# Side-chain substitutions in a minibinder against a cyclic nucleotide-binding protein

The target is a cyclic nucleotide-binding domain-containing protein from Bacillota, and the sequence used may represent just one domain of it. Its site is mostly helical, offering hydrophobic and polar side chains bordered by loops with charged residues. The binder has 66 residues, arranged as two helices joined by an acidic loop.

Target sequence: MKVSFLLETALFQGIAPQELETLLPRLRMHKEQFSKGAVIYHAGERIRELGIVVSGRIQIETYDLWGNRSVLDSIGPKTIFAETYACLPDEVMLVTVSASEDSEVYFLDAHAMIKAASTHPALIQNLLTLTAQKNLNLSRRIFHTSAKTIRARLQSYLSFEATRQHSNDFYLPFNRQQLADYLSVDRSALSNELSKMQKEGYLKIHKNHVIFHKK

Starting binder: MSIEELFQKYMKVLKAASKAYRAFLRRRRRDGGDDGDDDDDDDLFRFFERYQIILVRLQRELLKAL

Computed backbone of the complex, before any changes:
């Protein structure tokens, strides 16, 4: 267990290193390694431990009635997963959690974490902040995908970015595939629409650089 | 209500909201951003906004209890 790594995670914000060393046994923290493709949690399980990715990458996925796989999320280092189900042990997992790369994961007992909040309320405060941030990201995606056309979604998102960055001349935090995924549109359809909007004078775009002409 | 009970309620609502959000996003992907029947989607969108209101309220109550 690397205390220095854990101190860099949002979950342990505000906890001194010496306190964290004594806290780790109370949380029943342990580490495991997973080969690429290994399943960490199956749909249908009841679980008690949340995970923290140390290295590698974790996928959250679901399967429909016909066995078709959908990847819901991809999670890198310093990020937690399965916290919702670990905190609700009477609920069965509706998703499968797997390693998409060779990965190292730290696990902790969710009940032990809640009990430790009596002496370390920062643990609950930090988890609230983390889950609120995840929810805000989903809410923003819902807002931008409420429009039905690619153009309307792009206009909604680009207007938001221009406002947030206080400029009509800015860089996107996405490559083209990431932007398509964020807006829930096909990449080639997105590229075609961007070309149309540029030809019509609504914007200029090169790679991730945008000059947005709000008309 | 105890901190544990408030936290359990918060996590249950969060789970339900996440499920609804993911279902909405999958529907939007299948529609491909084209013309579709979206009357049901508008109702789902208003439903998602109610989850946001509930989650913010529960978070505030939890922060006051800490």
């Amino acid at each position: 267990m690397k205390v220095s790594f854990l101190l860099e995670t949002a979950l342990f914000q505000g906890i001194a290193p010496q306190e964290l060393e004594t806290l780790l046994p109370r949380l029943r923290m342990h580490k495991e390694q997973f080969s690429k493709g290994a399943v960490i949690y199956h749909a249908g399980e009841r679980i008690r431990e949340l995970g923290i990715v140390v290295s590698g990458r974790i996928q959250i996925e679901t399967y429909d009635l016909w066995g078709n796989r959908s990847v819901l999320d991809s999670i890198g280092p310093k990020t937690i997963f399965a916290e919702t189900y670990a905190c609700l042990p009477d609920e069965v997992m509706l998703v499968t959690v797997s390693a998409s790369e060779d990965s190292e994961v730290y696990f902790l007992d969710a009940h032990a974490m809640i009990k430790a909040a009596s002496t370390h309320p920062a643990l609950i405060q930090n988890l609230l902040t983390l889950t609120a941030q995840k929810n805000l990201n989903l809410s923003r995606r819902i807002f931008h995908t409420s429009a039905k056309t690619i153009r309307a979604r792009l206009q909604s998102y680009l207007s938001f970015e221009a406002t947030r960055q206080h400029s009509n001349d800015f860089y996107l935090p996405f490559n083209r595939q990431q932007l398509a995924d964020y807006l829930s549109v096909d990449r080639s359809a997105l590229s075609n629409e961007l070309s149309k909007m540029q030809k019509e004078g609504y914007l200029k775009i090169h790679k991730n650089h945008v000059i947005f002409h709000k008309k | 209500m105890s901190i544990e009970e408030l936290f359990q309620k918060y996590m249950k609502v969060l789970k339900a909201a996440s499920k609804a959000y993911r279902a909405f996003l999958r529907r939007r992907r299948r529609d491909g951003g084209d013309d579709g029947d979206d009357d049901d989607d508008d109702d789902l969108f208003r439903f998602f906004e109610r989850y946001q209101i509930i989650l913010v309220r529960l978070q505030r109550e939890l922060l006051k209890a800490l």

Every structure here is modeled, so read each effect on binding as a prediction, not a measurement. Each design is made from and compared with the best one so far, called the parent sequence.

## 1. L63R

L63R, near the end of binder helix 2, comes out ahead in the prediction. Leu63 rests against the target's Leu128. Arginine keeps that contact and adds a hydrogen bond to the target's Thr129, plausibly because its long aliphatic stem can substitute for leucine while its tip reaches a polar partner. This design becomes the parent sequence.

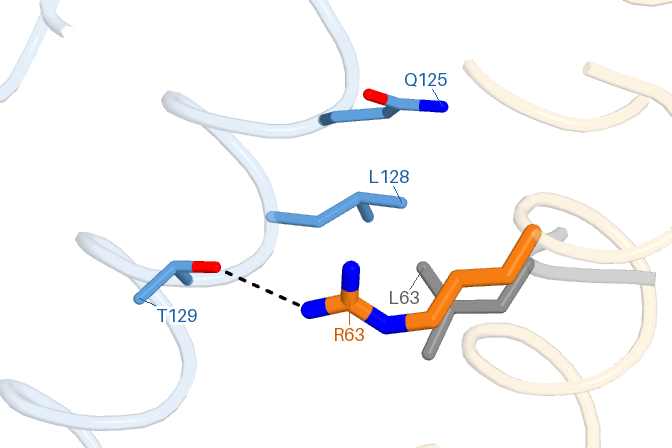
L63R beside the target's Gln125, Leu128 and Thr129, with the old side chain in gray, the new one in orange and target residues in blue. Each close-up shows one of several predicted models, with close polar atoms joined by dashes; a bond that most other predictions lack is treated as absent in the text.

## 2. R28W and D41E

The calculation strongly disfavors R28W with D41E. In the parent sequence, Arg28 ends helix 1 and hydrogen-bonds to the backbone of the target's Thr145 and Ser146, while the loop residue Asp41 forms a salt bridge with the target's Lys148. The new design has no reliable modeled placement, so its contacts are unknown. Tryptophan lacks arginine's flexible array of donors, but either substitution could be responsible.

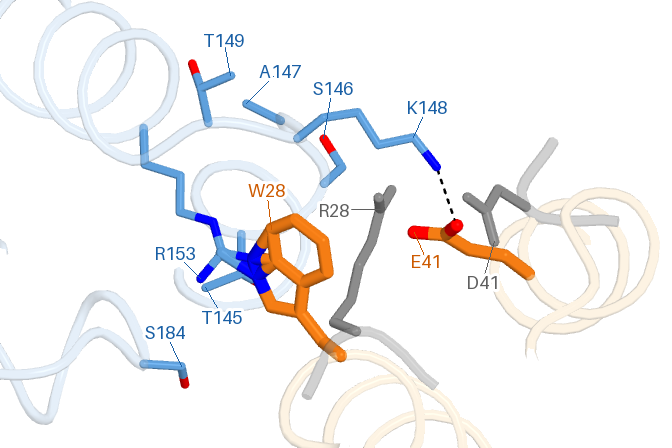
R28W and D41E, with target residues including Thr145, Ser146, Lys148 and Arg153.

## 3. D38W

D38W, in the binder's loop, is predicted to bind much worse. Asp38 forms a salt bridge with the target's Lys148, whereas tryptophan merely lies against that lysine. The result suggests that a bulky neutral ring is a poor exchange for a complementary charge here.

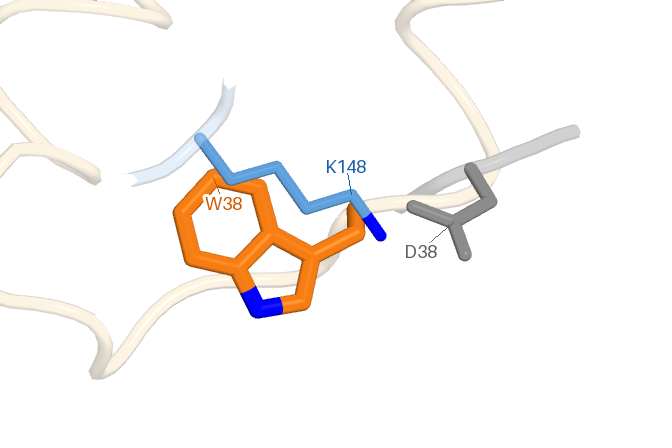
D38W and the target's Lys148.

## 4. E4M and D38G

For E4M with D38G, the predicted effect is strongly negative. Glu4, early in helix 1, contacts the target's Ile114, and Asp38 pairs with the target's Lys148. With both replaced, the binder cannot be positioned with confidence. Losing the aspartate's charge would fit the D38W result, though the methionine may also contribute.

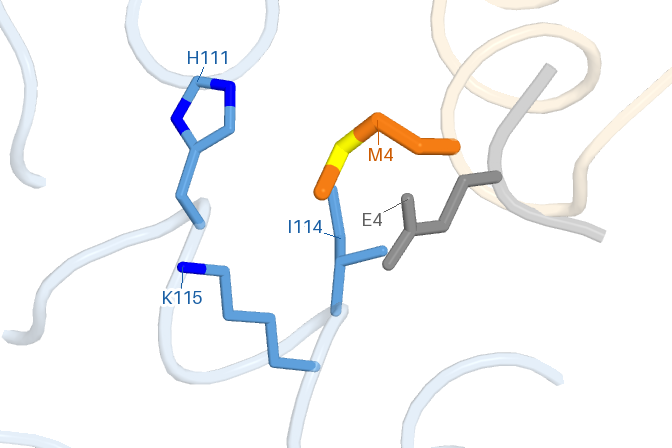
E4M near the target's His111, Ile114 and Lys115.

## 5. E4V and R28E

Combining E4V and R28E is expected to hurt badly. The binder's Arg28 sits near the target's positive Lys148 and Arg153, so reversing its charge could relieve repulsion. However, glutamate cannot donate arginine's hydrogen bonds to the target backbone, and valine at binder position 4 is shorter and less suited to a helix than glutamate. The modeled arrangement is too uncertain to say which matters.

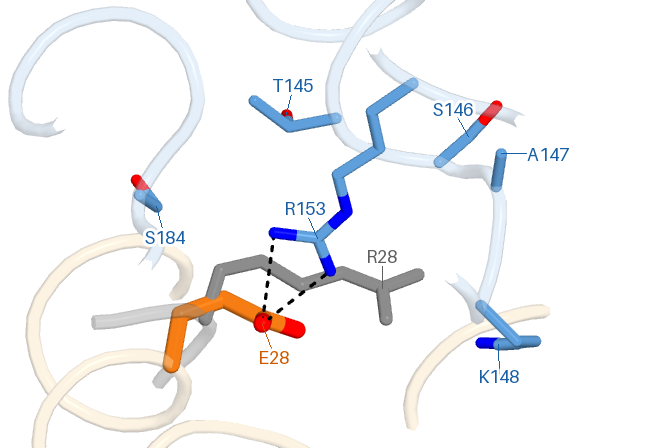
R28E among target residues including Thr145, Ser146, Lys148 and Arg153.

## 6. F24V and R28W

The design carrying F24V and R28W falls far behind in the prediction. Phe24, in helix 1, covers the target's Ile142 and Thr145, and valine offers much less surface. Again no dependable binding geometry emerges. All the designs replacing the binder's Arg28 share this outcome, which points toward the arginine, although none changes it alone.

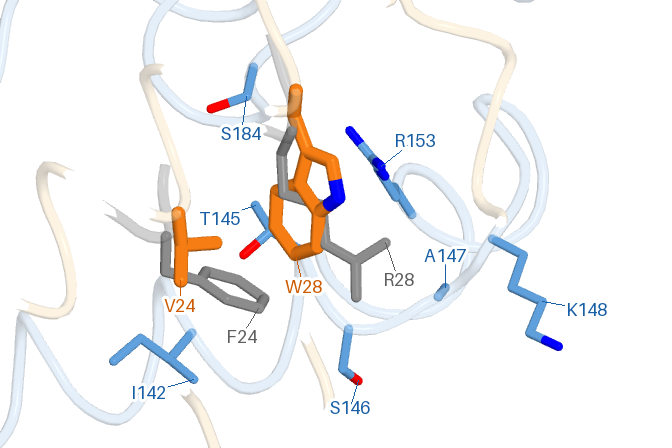
R28W and F24V, with target residues including Ile142, Thr145, Ser146 and Arg153.

## 7. L14F and F24I

L14F with F24I, both in helix 1, is favored by the calculation. Leu14 contacts the target's Thr131 and Asn135; phenylalanine keeps Thr131 and trades Asn135 for Lys134, whose aliphatic stem can support a ring. At binder position 24, isoleucine retains the target's Ile142 but releases Thr145.

Elsewhere, the binder's Arg22 gains a salt bridge with the target's Asp73. The binder's Arg28 swaps a backbone hydrogen bond from the target's Ser146 to Ile142 and escapes the nearby positive charge of Arg153. The benefit may come from this overall adjustment, and both substitutions are carried forward.

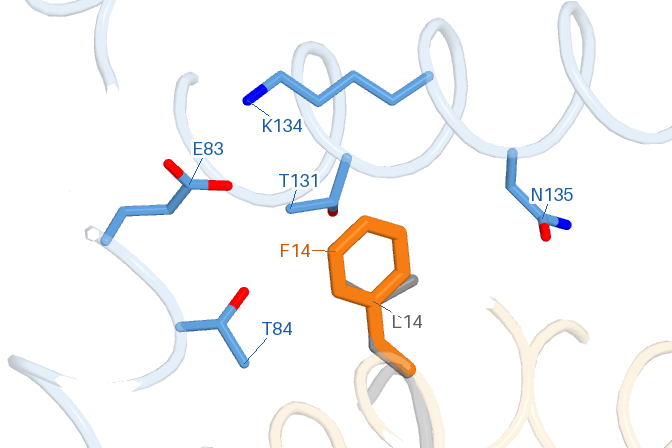
L14F with the target's Glu83, Thr84, Thr131, Lys134 and Asn135.

## 8. A17L and Q52N

A17L together with Q52N is predicted to bind better. Ala17 in helix 1 has no consistent target partner, while leucine just reaches the target's Asn135. In helix 2, Gln52 hydrogen-bonds to the target's Asn135 and Ser139, and the shorter asparagine keeps only the Asn135 bond. The binder's Tyr21 gains contact with Ser139 as its Phe48 loses it. These small exchanges do not clearly explain the gain. Both substitutions enter the parent sequence.

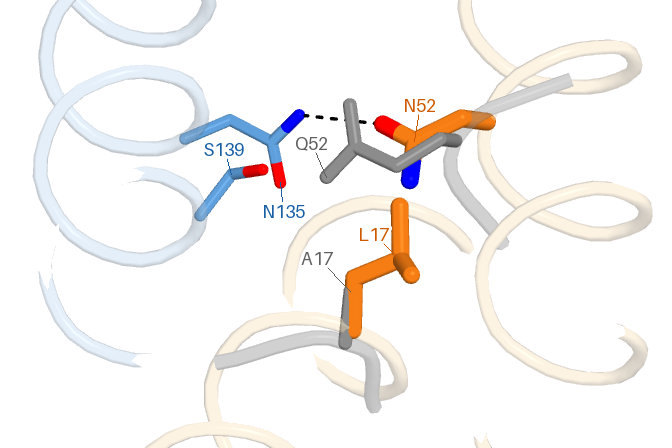
Q52N and A17L beside the target's Asn135 and Ser139.

## 9. I3N and R30H

The predicted effect of I3N with R30H is large and negative. Ile3, at the start of helix 1, only grazes the target's Ile124. The loop residue Arg30 does much more: it hydrogen-bonds to the backbone of the target's Lys148, lies against Ile150, Arg153 and Val185, and makes backbone-to-backbone bonds with Ser184 and Asp186. Neither replacement holds a lasting contact. Histidine's shorter reach is the likelier cause, though the two substitutions are not separated.

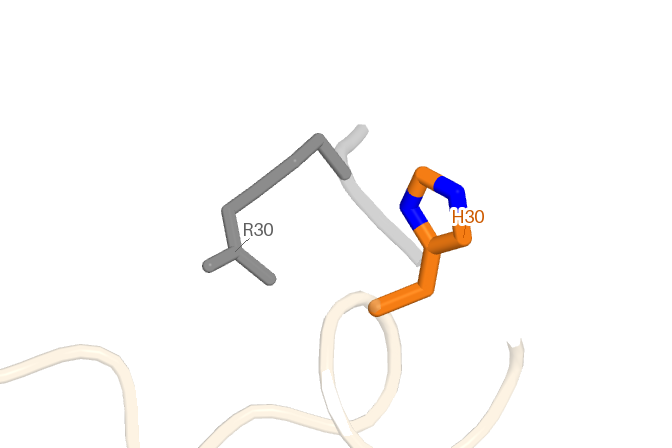
R30H, with the old binder overlaid on the new pose and no target residue near enough to draw.

## 10. L25V and L66I

L25V with L66I comes out well behind in the prediction. Leu25 in helix 1 spans the target's Arg141, Ile142 and Thr145, but valine reaches only Arg141. At the binder's C-terminus, isoleucine keeps Leu66's contacts with the target's Pro121 and Ile124 and adds Gln125. The salt bridge from the binder's Arg22 and a hydrogen bond from its Gln59 also disappear. Reduced coverage at position 25 is a plausible, unproven explanation. The parent sequence is unchanged.

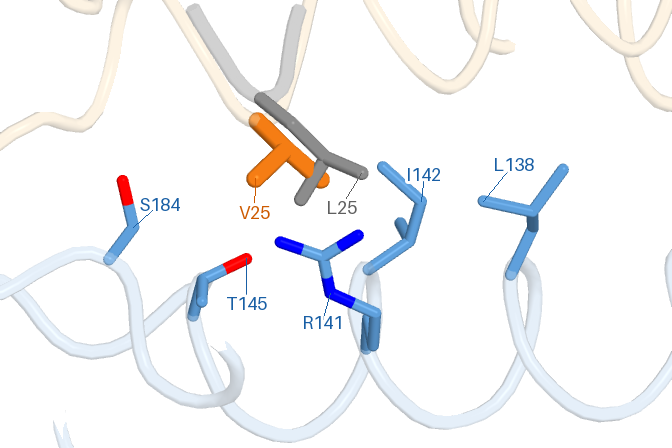
L25V with the target's Leu138, Arg141, Ile142, Thr145 and Ser184.

## 11. M11E and D38A

M11E with D38A is heavily disfavored by the calculation. Met11 in helix 1 nestles among the target's Glu83, Thr84, Cys87, Leu88 and Thr131, while the binder's Asp38 now only brushes the target's Lys148. The new design adopts a different pose in which neither replacement has a stable partner. Putting a negative charge into a snug site beside Glu83 is probably costly, although losing Asp38 may also matter.

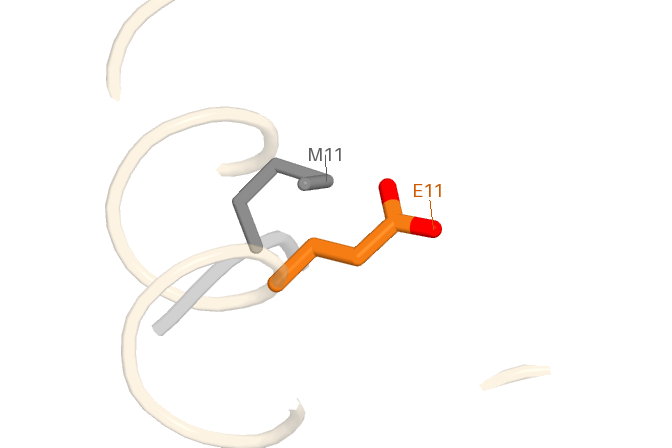
M11E, with the old binder superimposed on the new pose and no target residue within drawing range.

## 12. R29Q and L66K

The pair R29Q and L66K is predicted to bind far worse. The loop residue Arg29 forms a salt bridge with the target's Asp186, whereas neutral glutamine settles against Ser184 and Val185. At the binder's C-terminus, lysine loses Leu66's contact with the target's Ile124 and scarcely meets Pro121. Hydrogen bonds from the binder's Arg28, Asn52 and Gln59 vanish too. New contacts elsewhere apparently cannot offset these losses.

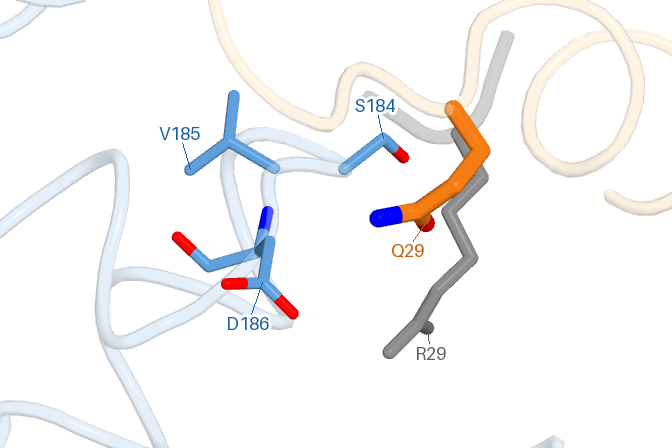
R29Q beside the target's Ser184, Val185 and Asp186.

## 13. R26H and D31E

R26H with D31E leaves predicted binding about the same. In helix 1, Arg26's contact with the target's Leu72 gives way to a histidine hydrogen bond with Ser70. At loop position 31, either acid only skims the target's Asp186 and Ala189. These seem to be even exchanges at the edge of the site, and neither is carried forward.

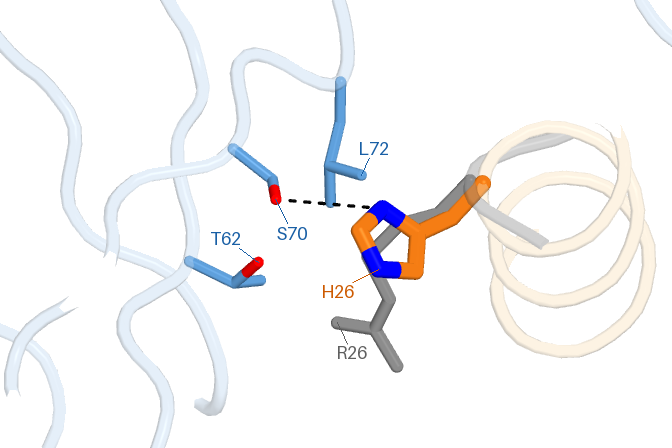
R26H near the target's Thr62, Ser70 and Leu72.

## 14. Y21S and L55F

Y21S with L55F is expected to help. Tyr21 in helix 1 covers the target's Leu138, Ser139 and Ile142, and serine keeps only Leu138. In helix 2, Leu55 hardly reaches the target's Asn135, but phenylalanine lies against both Ala132 and Asn135. The binder's Phe48 takes over Ser139 and Ile142, and its Leu17 engages Asn135 more fully. Removing one ring and adding another may let the helices seat better, though neither substitution is isolated. Both are kept.

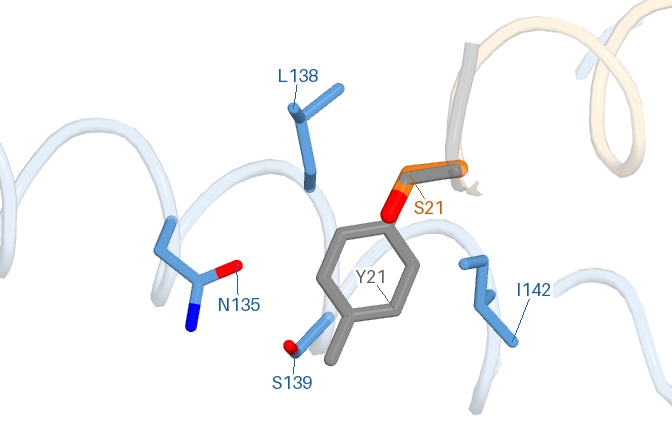
Y21S with the target's Asn135, Leu138, Ser139 and Ile142.

## 15. Y10F and L25F

Y10F with L25F, both in helix 1, lands far behind in the prediction. Tyr10 rests on the target's Leu128 and Thr131 and hydrogen-bonds to the latter. Phenylalanine lacks the hydroxyl and, as the pose shifts, meets the target's Asn135 instead. The binder's Phe25 keeps none of Leu25's contacts, and its Arg63 loses the bond to the target's Thr129. A missing hydroxyl, an oversized ring or both could displace the binder. Neither substitution is retained.

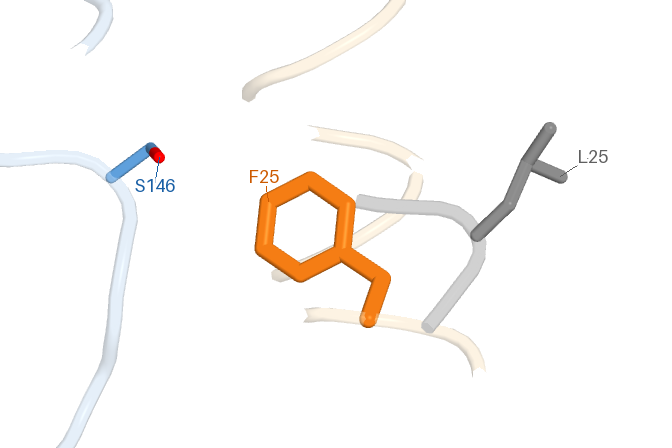
L25F and the target's Ser146, with the old binder overlaid on the new pose.

## What the predictions favor for this target

The best design overall is design 14, which carries L14F, A17L, Y21S, F24I, Q52N, L55F and L63R. It is predicted to bind far better than the starting binder, and its interface is modeled with confidence.

Final binder: MSIEELFQKYMKVFKALSKASRAILRRRRRDGGDDGDDDDDDDLFRFFERYNIIFVRLQRELRKAL

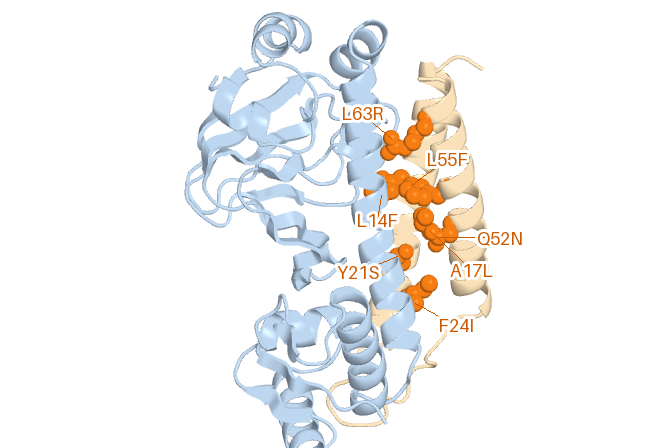
The final complex, with the target in pale blue, the binder in pale orange and side chains that differ from the start as orange spheres.

The predictions favor a continuous, largely hydrophobic face along the target's helices. The binder's Phe7 and Met11 occupy the area around the target's Cys87, and its Phe14, Leu17 and Phe55 cover the stretch from Thr131 to Asn135. The binder's Ile24, Leu25 and Phe48 surround the target's Ile142, with room for a small residue at binder position 21 when Phe55 is present.

Polar groups are favored where they have specific partners: binder Tyr10 with target Thr131, binder Lys15 with target Glu91, binder Asn52 with target Asn135, and binder Arg63 with target Thr129. Arginines at binder positions 28 and 30 suit the target backbone from Ile142 to Lys148, even with positive charges nearby.

The calculations argue against replacing the binder's Arg28, Arg29, Arg30 or Asp38, putting a charge at position 11 or 66, or making Leu25 smaller or bulkier. Only the warning about Asp38 rests on a single substitution, and that residue's salt bridge fades in later designs; the others are inferred from paired changes.